Side-chain substitutions in a nanobody against a DUF2508 family protein

The target was a DUF2508 family protein from Brevibacillus, with the sequence: MIPRALRKLEFAKRGEQMKDLAQTLALLSDQEITLIRKVETCEAYLTIIFAYTEQEGHNYHLVAIEEIMKAVCALQCAWLTDLYHIRLEKAFITNRLQHERGVEQ

The starting nanobody (VHH), numbered sequentially along its chain, was: EVQLVESGGRLVRTGGSLRLSCAASGSTSSIFVMGWFRQAPGKEREVVALIHRRVGITWHADFVKGRFTISRDNAKNTVYLQMNSLKPEDTAVYYCAAMTFSSLDDYWGQGTQVTVSS

Predicted starting complex, target first:
């Protein structure tokens, strides 16, 4: 009785773990999309700042412009680091889900 | 399509210096950032330094600040990592990476082993 009830509990826990992994994968995918947009936003603004500096930079404090560009680049790099880590974790979870399905079939 | 080839990894003593190189070839015009990542055994791959291709601004992780310097040679489509004051904790496989703006696709080199002995 207890060994069969324990096996039934183990199957239920495995099913719950597979649902948790799939839900985690979906959440990571949403986070990835957000990070992609953040990185794209930084690149678009760096492009605008660079172009404006070439045309009008002599009208402003050049060291301050450089500090602004460094700050945007630093933020972009931090978000790229987060994006990289999310992509690695997604790949790990996706591989686990595919392996689990292959074993059951 | 972008191909990256790293070179320069070897065994060095603590306190030593090393310069890594990464040459990019293929469809390089869409690359907006290049950089160096590293992965020690049993650890996640981590960013070491990045260089924005068009703007030329660099970023360095705090754990290498003041010791490592990323630089570029635009004529050769090559980036470098000058590594000074090396510590045993710097032992890892170092990967060159390039990112294109379209879909933020990642391109990676094969990796070059850096080993810092005590």
């Amino acid at each position: 009785m207890i060994p069969r009830a324990l096996r039934k509990l183990e199957f239920a826990k495995r099913g719950e773990q597979m649902k948790d992994l799939a839900q985690t994968l979906a959440l990571l995918s949403d986070q990835e999309i957000t990070l992609i947009r953040k990185v794209e936003t930084c690149e678009a603004y760096l492009t605008i700042i660079f172009a404006y500096t070439e045309q009008e930079g002599h009208n402003y404090h050049l060291v301050a412009i450089e500090e602004i560009m460094k700050a945007v680049c630093a933020l972009q790099c931090a978000w790229l680091t987060d994006l990289y880590h999310i992509r690695l974790e997604k790949a790990f979870i996706t591989n686990r889900l595919q392996h689990e399905r292959g074993v059951e079939q | 399509e972008v191909q990256l080839v790293e070179s320069g990894g070897r065994l060095v003593r603590t306190g030593g210096s090393l310069r890594l190189s990464c040459a990019a070839s293929g469809s390089t015009s869409s690359i907006f950032v290049m950089g160096w990542f590293r992965q020690a055994p049993g650890k996640e791959r981590e960013v070491v330094a990045l260089i924005h291709r068009r703007v030329g601004i660099t970023w360095h992780a705090d754990f290498v600040k003041g010791r490592f310097t990323i630089s570029r040679d635009n004529a050769k489509n090559t980036v470098y990592l000058q590594m000074n004051s090396l510590k045993p904790e710097d032992t890892a496989v170092y990967y060159c990476a390039a990112m294109t703006f379209s879909s933020l696709d990642d391109y990676w080199g094969q990796g070059t082993q850096v080993t810092v002995s005590s």

All structures and binding outcomes described here were predicted by computation, and none was measured in an experiment.

The first mutant, L50W/L104S, enlarged a leucine in the nanobody's CDR2 loop and exchanged one in CDR3 for a small polar residue. Neither leucine had assignable contacts, since the starting design could not be placed reliably on the target. The double substitution reduced predicted affinity. The mutant's placement was also uncertain, leaving no structural explanation, and the starting sequence remained the working design.

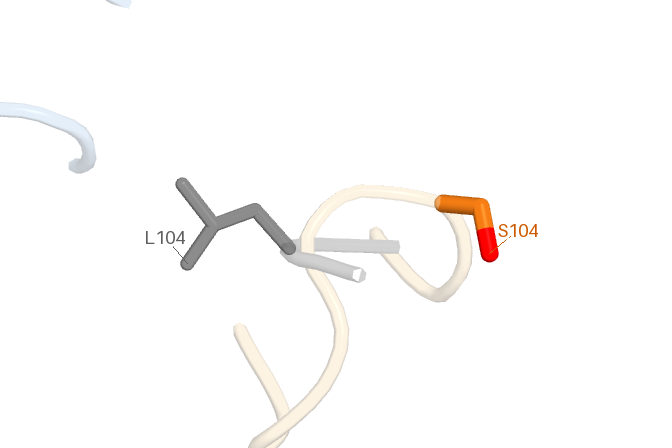
L104S, with the old binder laid onto the new pose, the old side chain gray and the new one orange; target residues, blue in close-ups, are too distant to appear here. Throughout, dashed lines are the polar contacts of just the one model drawn; only those that persist from model to model count as bonds in the text.

F101D/L104I replaced an aromatic ring in CDR3 with an acid and a nearby leucine with its isomer, again at positions whose partners were unknown. The prediction was a worse binder. No dependable binding mode emerged to show which mutation was responsible, and both were dropped.

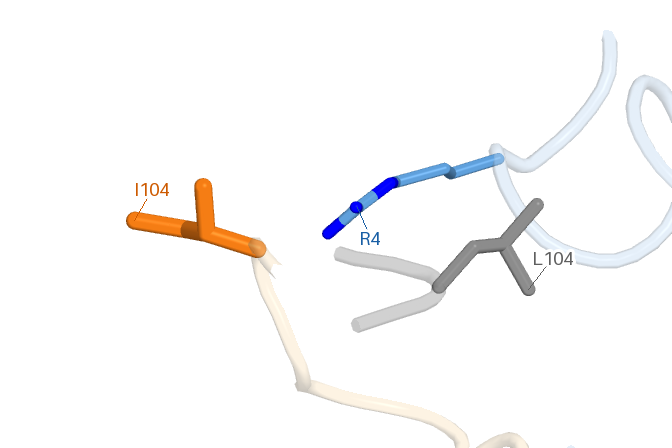
L104I near target R4, with the old binder laid onto the new pose.

F101R gave the same phenylalanine position a long, positively charged side chain. Predicted affinity improved over the working design. The complex could now be modelled with confidence, and R101 lay against target E43 and formed a salt bridge with it. Pairing with this acid probably helped to fix the loop in a way that neither phenylalanine nor aspartate could. F101R was carried forward.

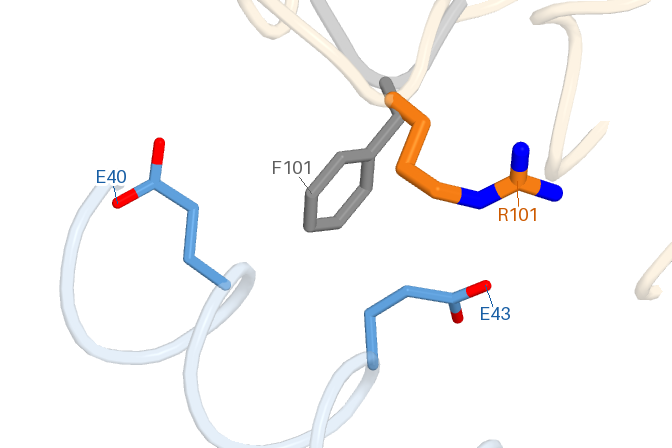
F101R with target E40 and E43.

D106W altered a CDR3 aspartate that rested against target Y84 and formed a salt bridge with target R87. Computed binding deteriorated sharply, and the nanobody lost its well-defined position. Tryptophan offers much more surface than aspartate, but that apparently could not make up for the lost charge pair, and its bulk may have been hard to accommodate. D106 was kept.

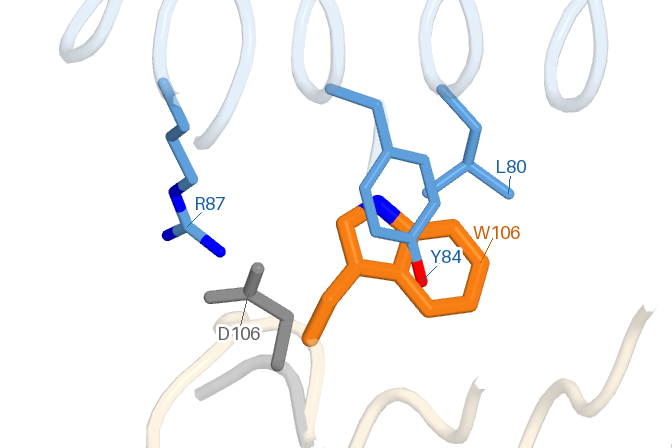
D106W laid onto the earlier pose, with target L80, Y84 and R87.

R101F/L104D removed the arginine paired with target E43 and put an acid in place of L104, which touched target I36, V39 and E40 and made a backbone hydrogen bond to target R87. These substitutions greatly reduced expected affinity, and no new contacts could be trusted. The reversion undid an earlier gain, while aspartate probably added a penalty by facing nonpolar side chains and another acid. Neither was retained.

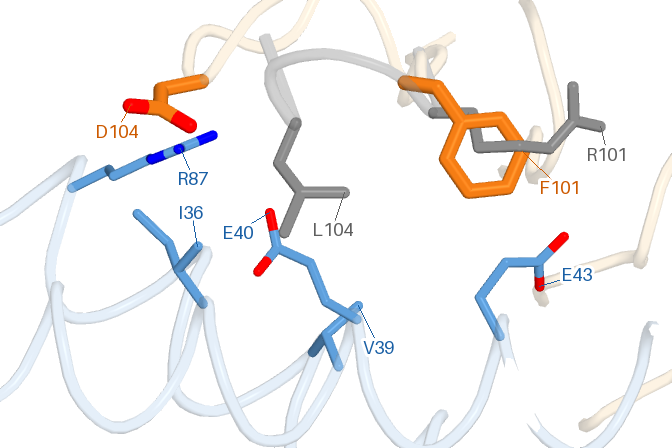
R101F/L104D laid onto the earlier pose, with target I36, V39, E40, E43 and R87.

L104E changed only the leucine beside target I36, V39 and E40, leaving R101 intact. It gave a far worse binder in the prediction, with no settled orientation. An acid at position 104 was therefore damaging on its own. The likely causes were the cost of stripping water from a carboxylate next to aliphatic groups and repulsion from target E40. Leucine stayed.

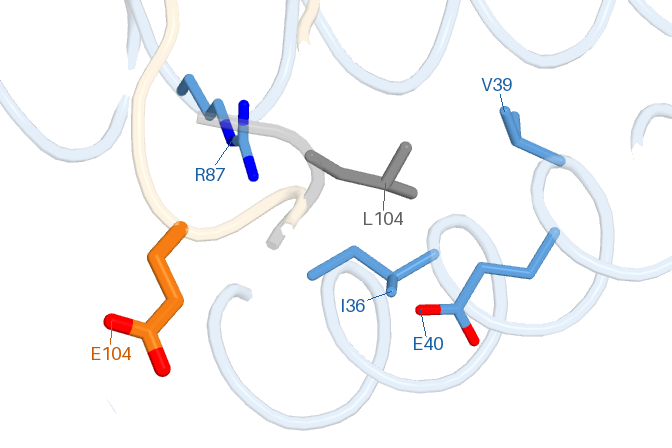
L104E laid onto the earlier pose, with target I36, V39, E40 and R87.

M99R introduced a charge at a CDR3 methionine that nestled against target L80, L83 and Y84. Modelled affinity fell far below that of the working design, and the complex became uncertain. Arginine is long and flexible like methionine, but its strongly hydrated tip was presumably unsuited to this hydrophobic stretch of helix. The mutation was discarded.

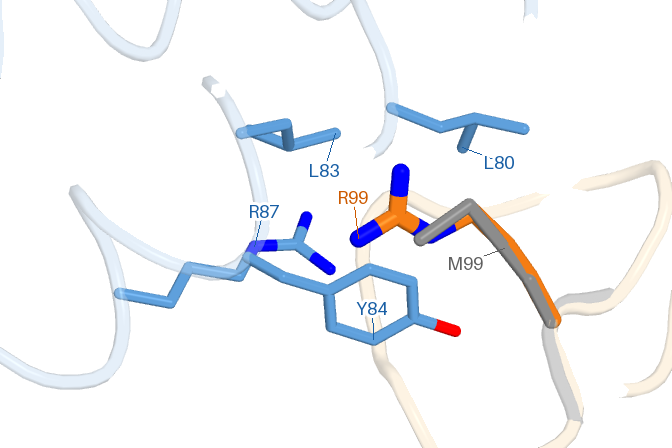
M99R laid onto the earlier pose, with target L80, L83, Y84 and R87.

F32R replaced the CDR1 phenylalanine that lay against target V39 and E43. Predicted binding deteriorated severely, and the mutant could not be positioned with confidence. Although the same exchange had helped at position 101, a nearby acid was not enough to favor arginine here. The ring probably supplied nonpolar packing beside a glutamate that already had a charged partner. F32 was retained.

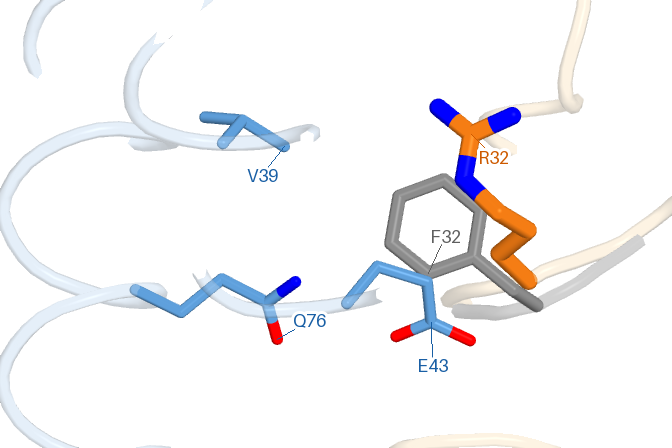
F32R laid onto the earlier pose, with target V39, E43 and Q76.

F32G/R101L removed that ring from target V39 and E43 altogether and exchanged the arginine bridging to target E43 for leucine. The pair of substitutions reduced computed affinity and was set aside. The new contacts were uncertain. Lost packing and a lost salt bridge were both plausible causes, but their shares could not be separated.

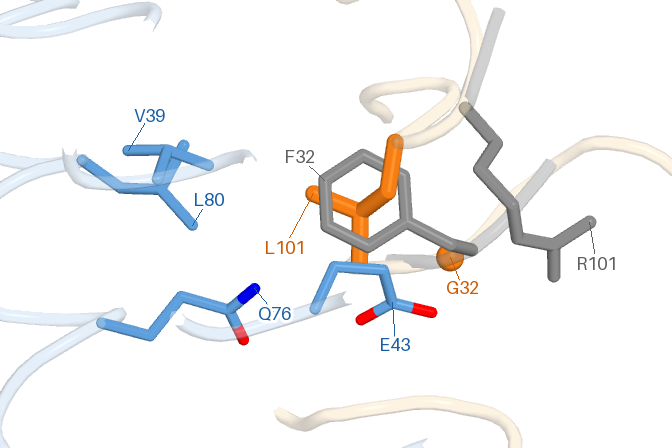
F32G/R101L with target V39, E43, Q76 and L80.

H52R/M99R placed arginines at a CDR2 histidine, which touched and hydrogen-bonded to target E43, and at the methionine facing target L80, L83 and Y84. The result was a much poorer predicted binder with no reliable geometry, and the working design was unchanged. Because M99R alone had caused a large loss, this mutant revealed little about position 52.

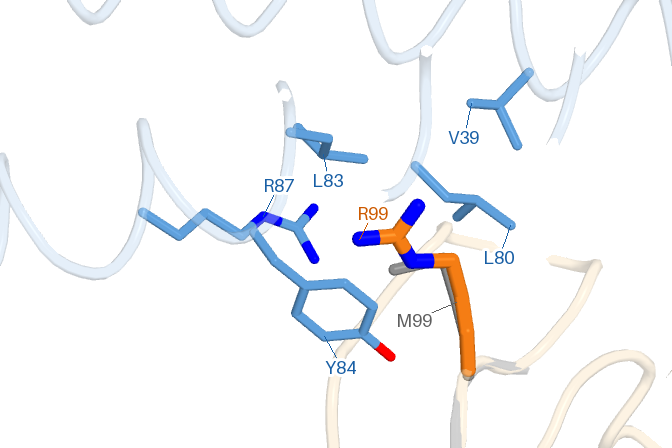
M99R from the double mutant laid onto the earlier pose, with target V39, L80, L83, Y84 and R87.

V55M/I57A lengthened one CDR2 side chain and shortened another. V55 had touched target M69, while I57 had touched target M69, K70 and C73. Expected affinity improved over the working design, and both mutations were adopted. M55 reached target F50, M69 and C73, whereas A57 met only target C73. Elsewhere, nanobody V47 lost contact with target T81, and nanobody L50 with target C77. The loop may have settled more comfortably, although this comparison alone could not credit either mutation.

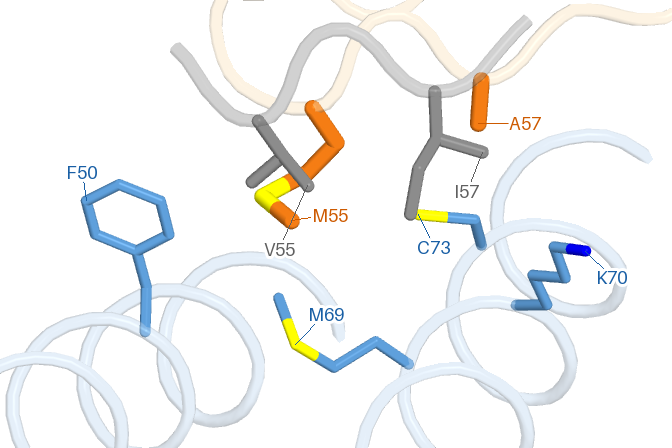
V55M/I57A with target F50, M69, K70 and C73.

F32L/L104V made two hydrophobic residues smaller. F32 now contacted target V39, E43 and L80, and L104 still lay against target I36, V39 and E40, with its backbone bonded to target R87. Modelled binding deteriorated greatly, leaving no credible placement, and the mutant was rejected. Since both replacements were nonpolar, at least one of these positions seemed to require a particular size and shape as well.

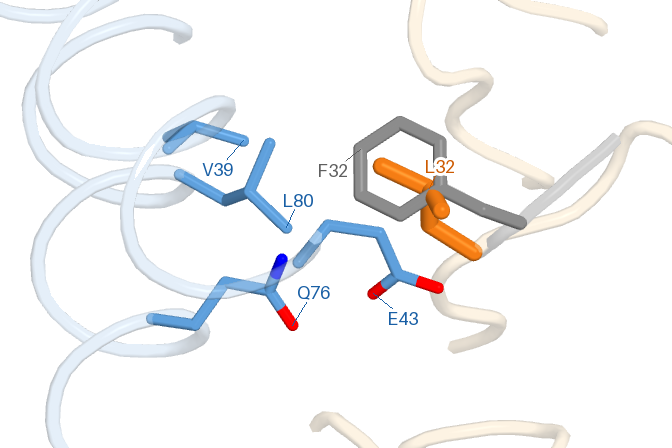
F32L with target V39, E43, Q76 and L80.

M99F/R101F put phenylalanines in place of the methionine on target L80, L83 and Y84 and the arginine paired with target E43. The substitutions lowered predicted affinity and were not kept. F99 touched only target L80, and F101 lay against target E40 and E43 without a salt bridge. Nanobody R45 shifted from target L88 to Y84, and nanobody L50 regained target C77, while nanobody R54 and L104 lost target F50 and E40, respectively. Rigid rings apparently reproduced neither the adaptable fit of methionine nor the charge pairing of arginine.

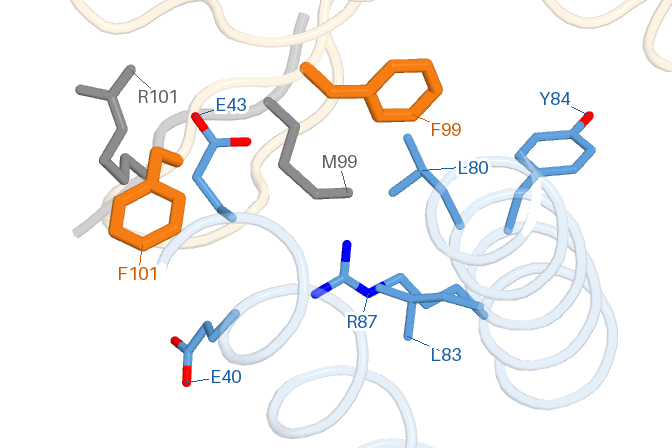
M99F/R101F with target E40, E43, L80, L83, Y84 and R87.

M55V restored valine where methionine had been touching target F50, M69 and C73, with A57 left in place. The computation indicated a better binder, which became the working design. Valine reached the same target residues, and nanobody V47 regained target T81. The shorter side chain may have achieved similar packing while giving up less conformational freedom. This design differed from the F101R mutant only by I57A, which pointed to that mutation as the source of the earlier CDR2 gain.

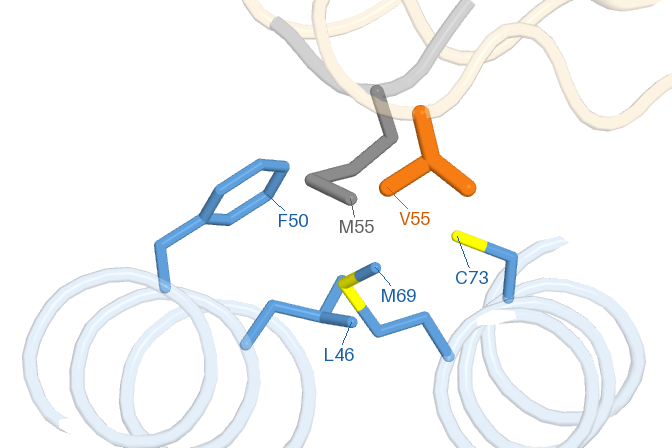
M55V with target L46, F50, M69 and C73.

R101S/L104R took the arginine away from target E43 and installed one at the leucine contacting target I36, V39, E40 and R87. Predicted affinity was greatly diminished relative to the working design, and the binding mode was unresolved. The loop's net charge was unchanged, suggesting that the location of the charge mattered. Any attraction to target E40 probably failed to repay the lost salt bridge and leucine packing. Both mutations were dropped.

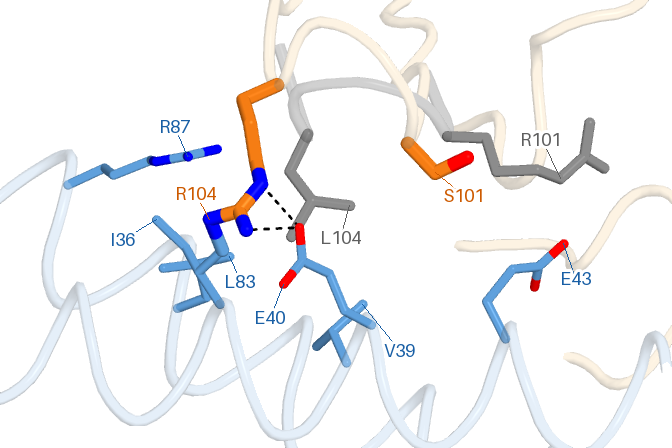
R101S/L104R with target I36, V39, E40, E43, L83 and R87.

A57Y/S103G enlarged the CDR2 alanine that touched only target C73 and removed the side chain of a CDR3 serine that just grazed target R87. Computed binding improved, and both mutations were carried forward. Y57 extended across target K70, C73, A74 and C77, while G103 remained at the margin of target R87. A flat ring may have suited this helical surface better than either a small alanine or a branched isoleucine. Glycine could also have eased the CDR3 backbone, however, and neither mutation was tested alone.

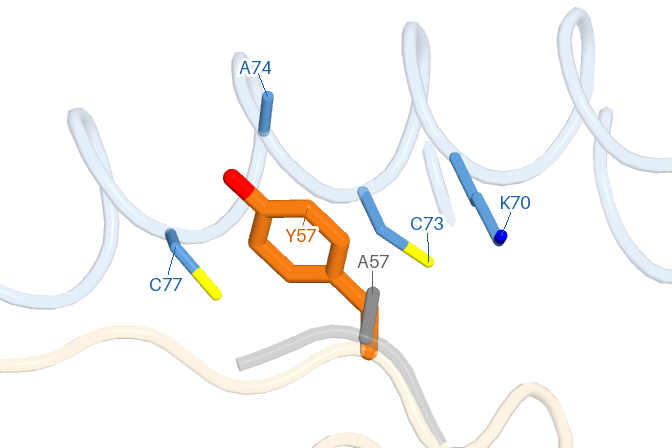
A57Y with target K70, C73, A74 and C77.

M99G/L104D stripped away the side chain facing target L80, L83 and Y84 and substituted an acid for the leucine beside target I36, V39 and E40. Together the substitutions sharply reduced modelled affinity, and no dependable complex remained. Two hydrophobic anchors had probably been lost at once, in keeping with the other mutants at these positions. The working design stood.

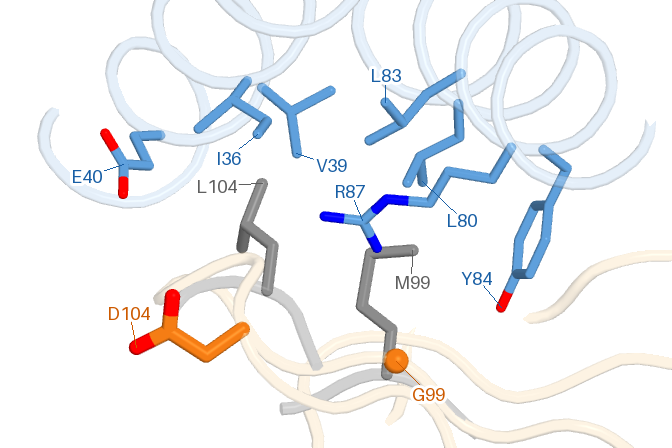
M99G/L104D laid onto the earlier pose, with target I36, V39, E40, L80, L83, Y84 and R87.

The best design overall carried I57Y/F101R/S103G relative to the start. It had a confidently modelled interface and was predicted to bind far better than the starting nanobody. Its sequence was: EVQLVESGGRLVRTGGSLRLSCAASGSTSSIFVMGWFRQAPGKEREVVALIHRRVGYTWHADFVKGRFTISRDNAKNTVYLQMNSLKPEDTAVYYCAAMTRSGLDDYWGQGTQVTVSS

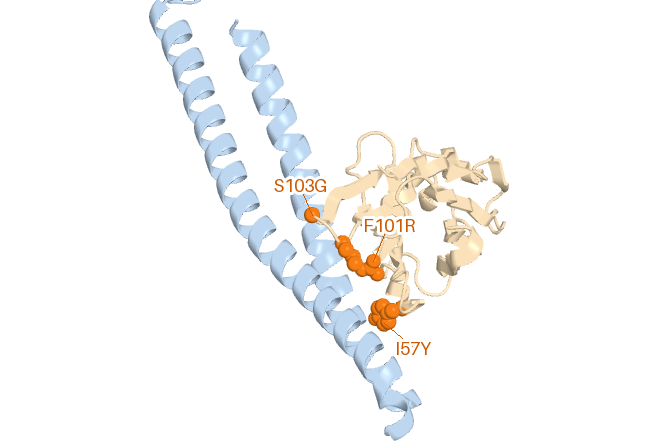
The whole final complex, with the target pale blue, the binder pale orange and the side chains that differ from the start as orange spheres.

Taken together, the predictions favored a binder that covered the target's helical surface with closely fitting nonpolar side chains and supplied partners for the charges of target E43 and R87. In the best design, target E43 formed salt bridges with nanobody R101 and R54 and a hydrogen bond with nanobody H52, while target R87 engaged nanobody D106 and the backbone of L104. Single mutations supported arginine at 101 and aspartate at 106, although D106 touched target R87 without its earlier salt bridge in the final model.

For packing, the predictions favored an aromatic ring at nanobody position 32 against target V39 and L80, a flexible methionine at 99 against target L80, L83 and Y84, and leucine at 104 against target I36 and V39. In CDR2 they preferred a compact valine at 55 and a tyrosine at 57 lying along target K70 to C77, the latter tested only alongside G103. Nanobody V33, F37, R45, V47, W59 and W108 extended the contact along target C77 to L88, but were never varied.

The changes to avoid, on these predictions, were charges at nanobody positions 32, 99 and 104, even with an opposite charge nearby, a bulky aromatic residue at 106, and loss of the arginine at 101. Shrinking or reshaping the hydrophobic residues at 32, 99 and 104 was also disfavored, though that evidence came only from double mutants.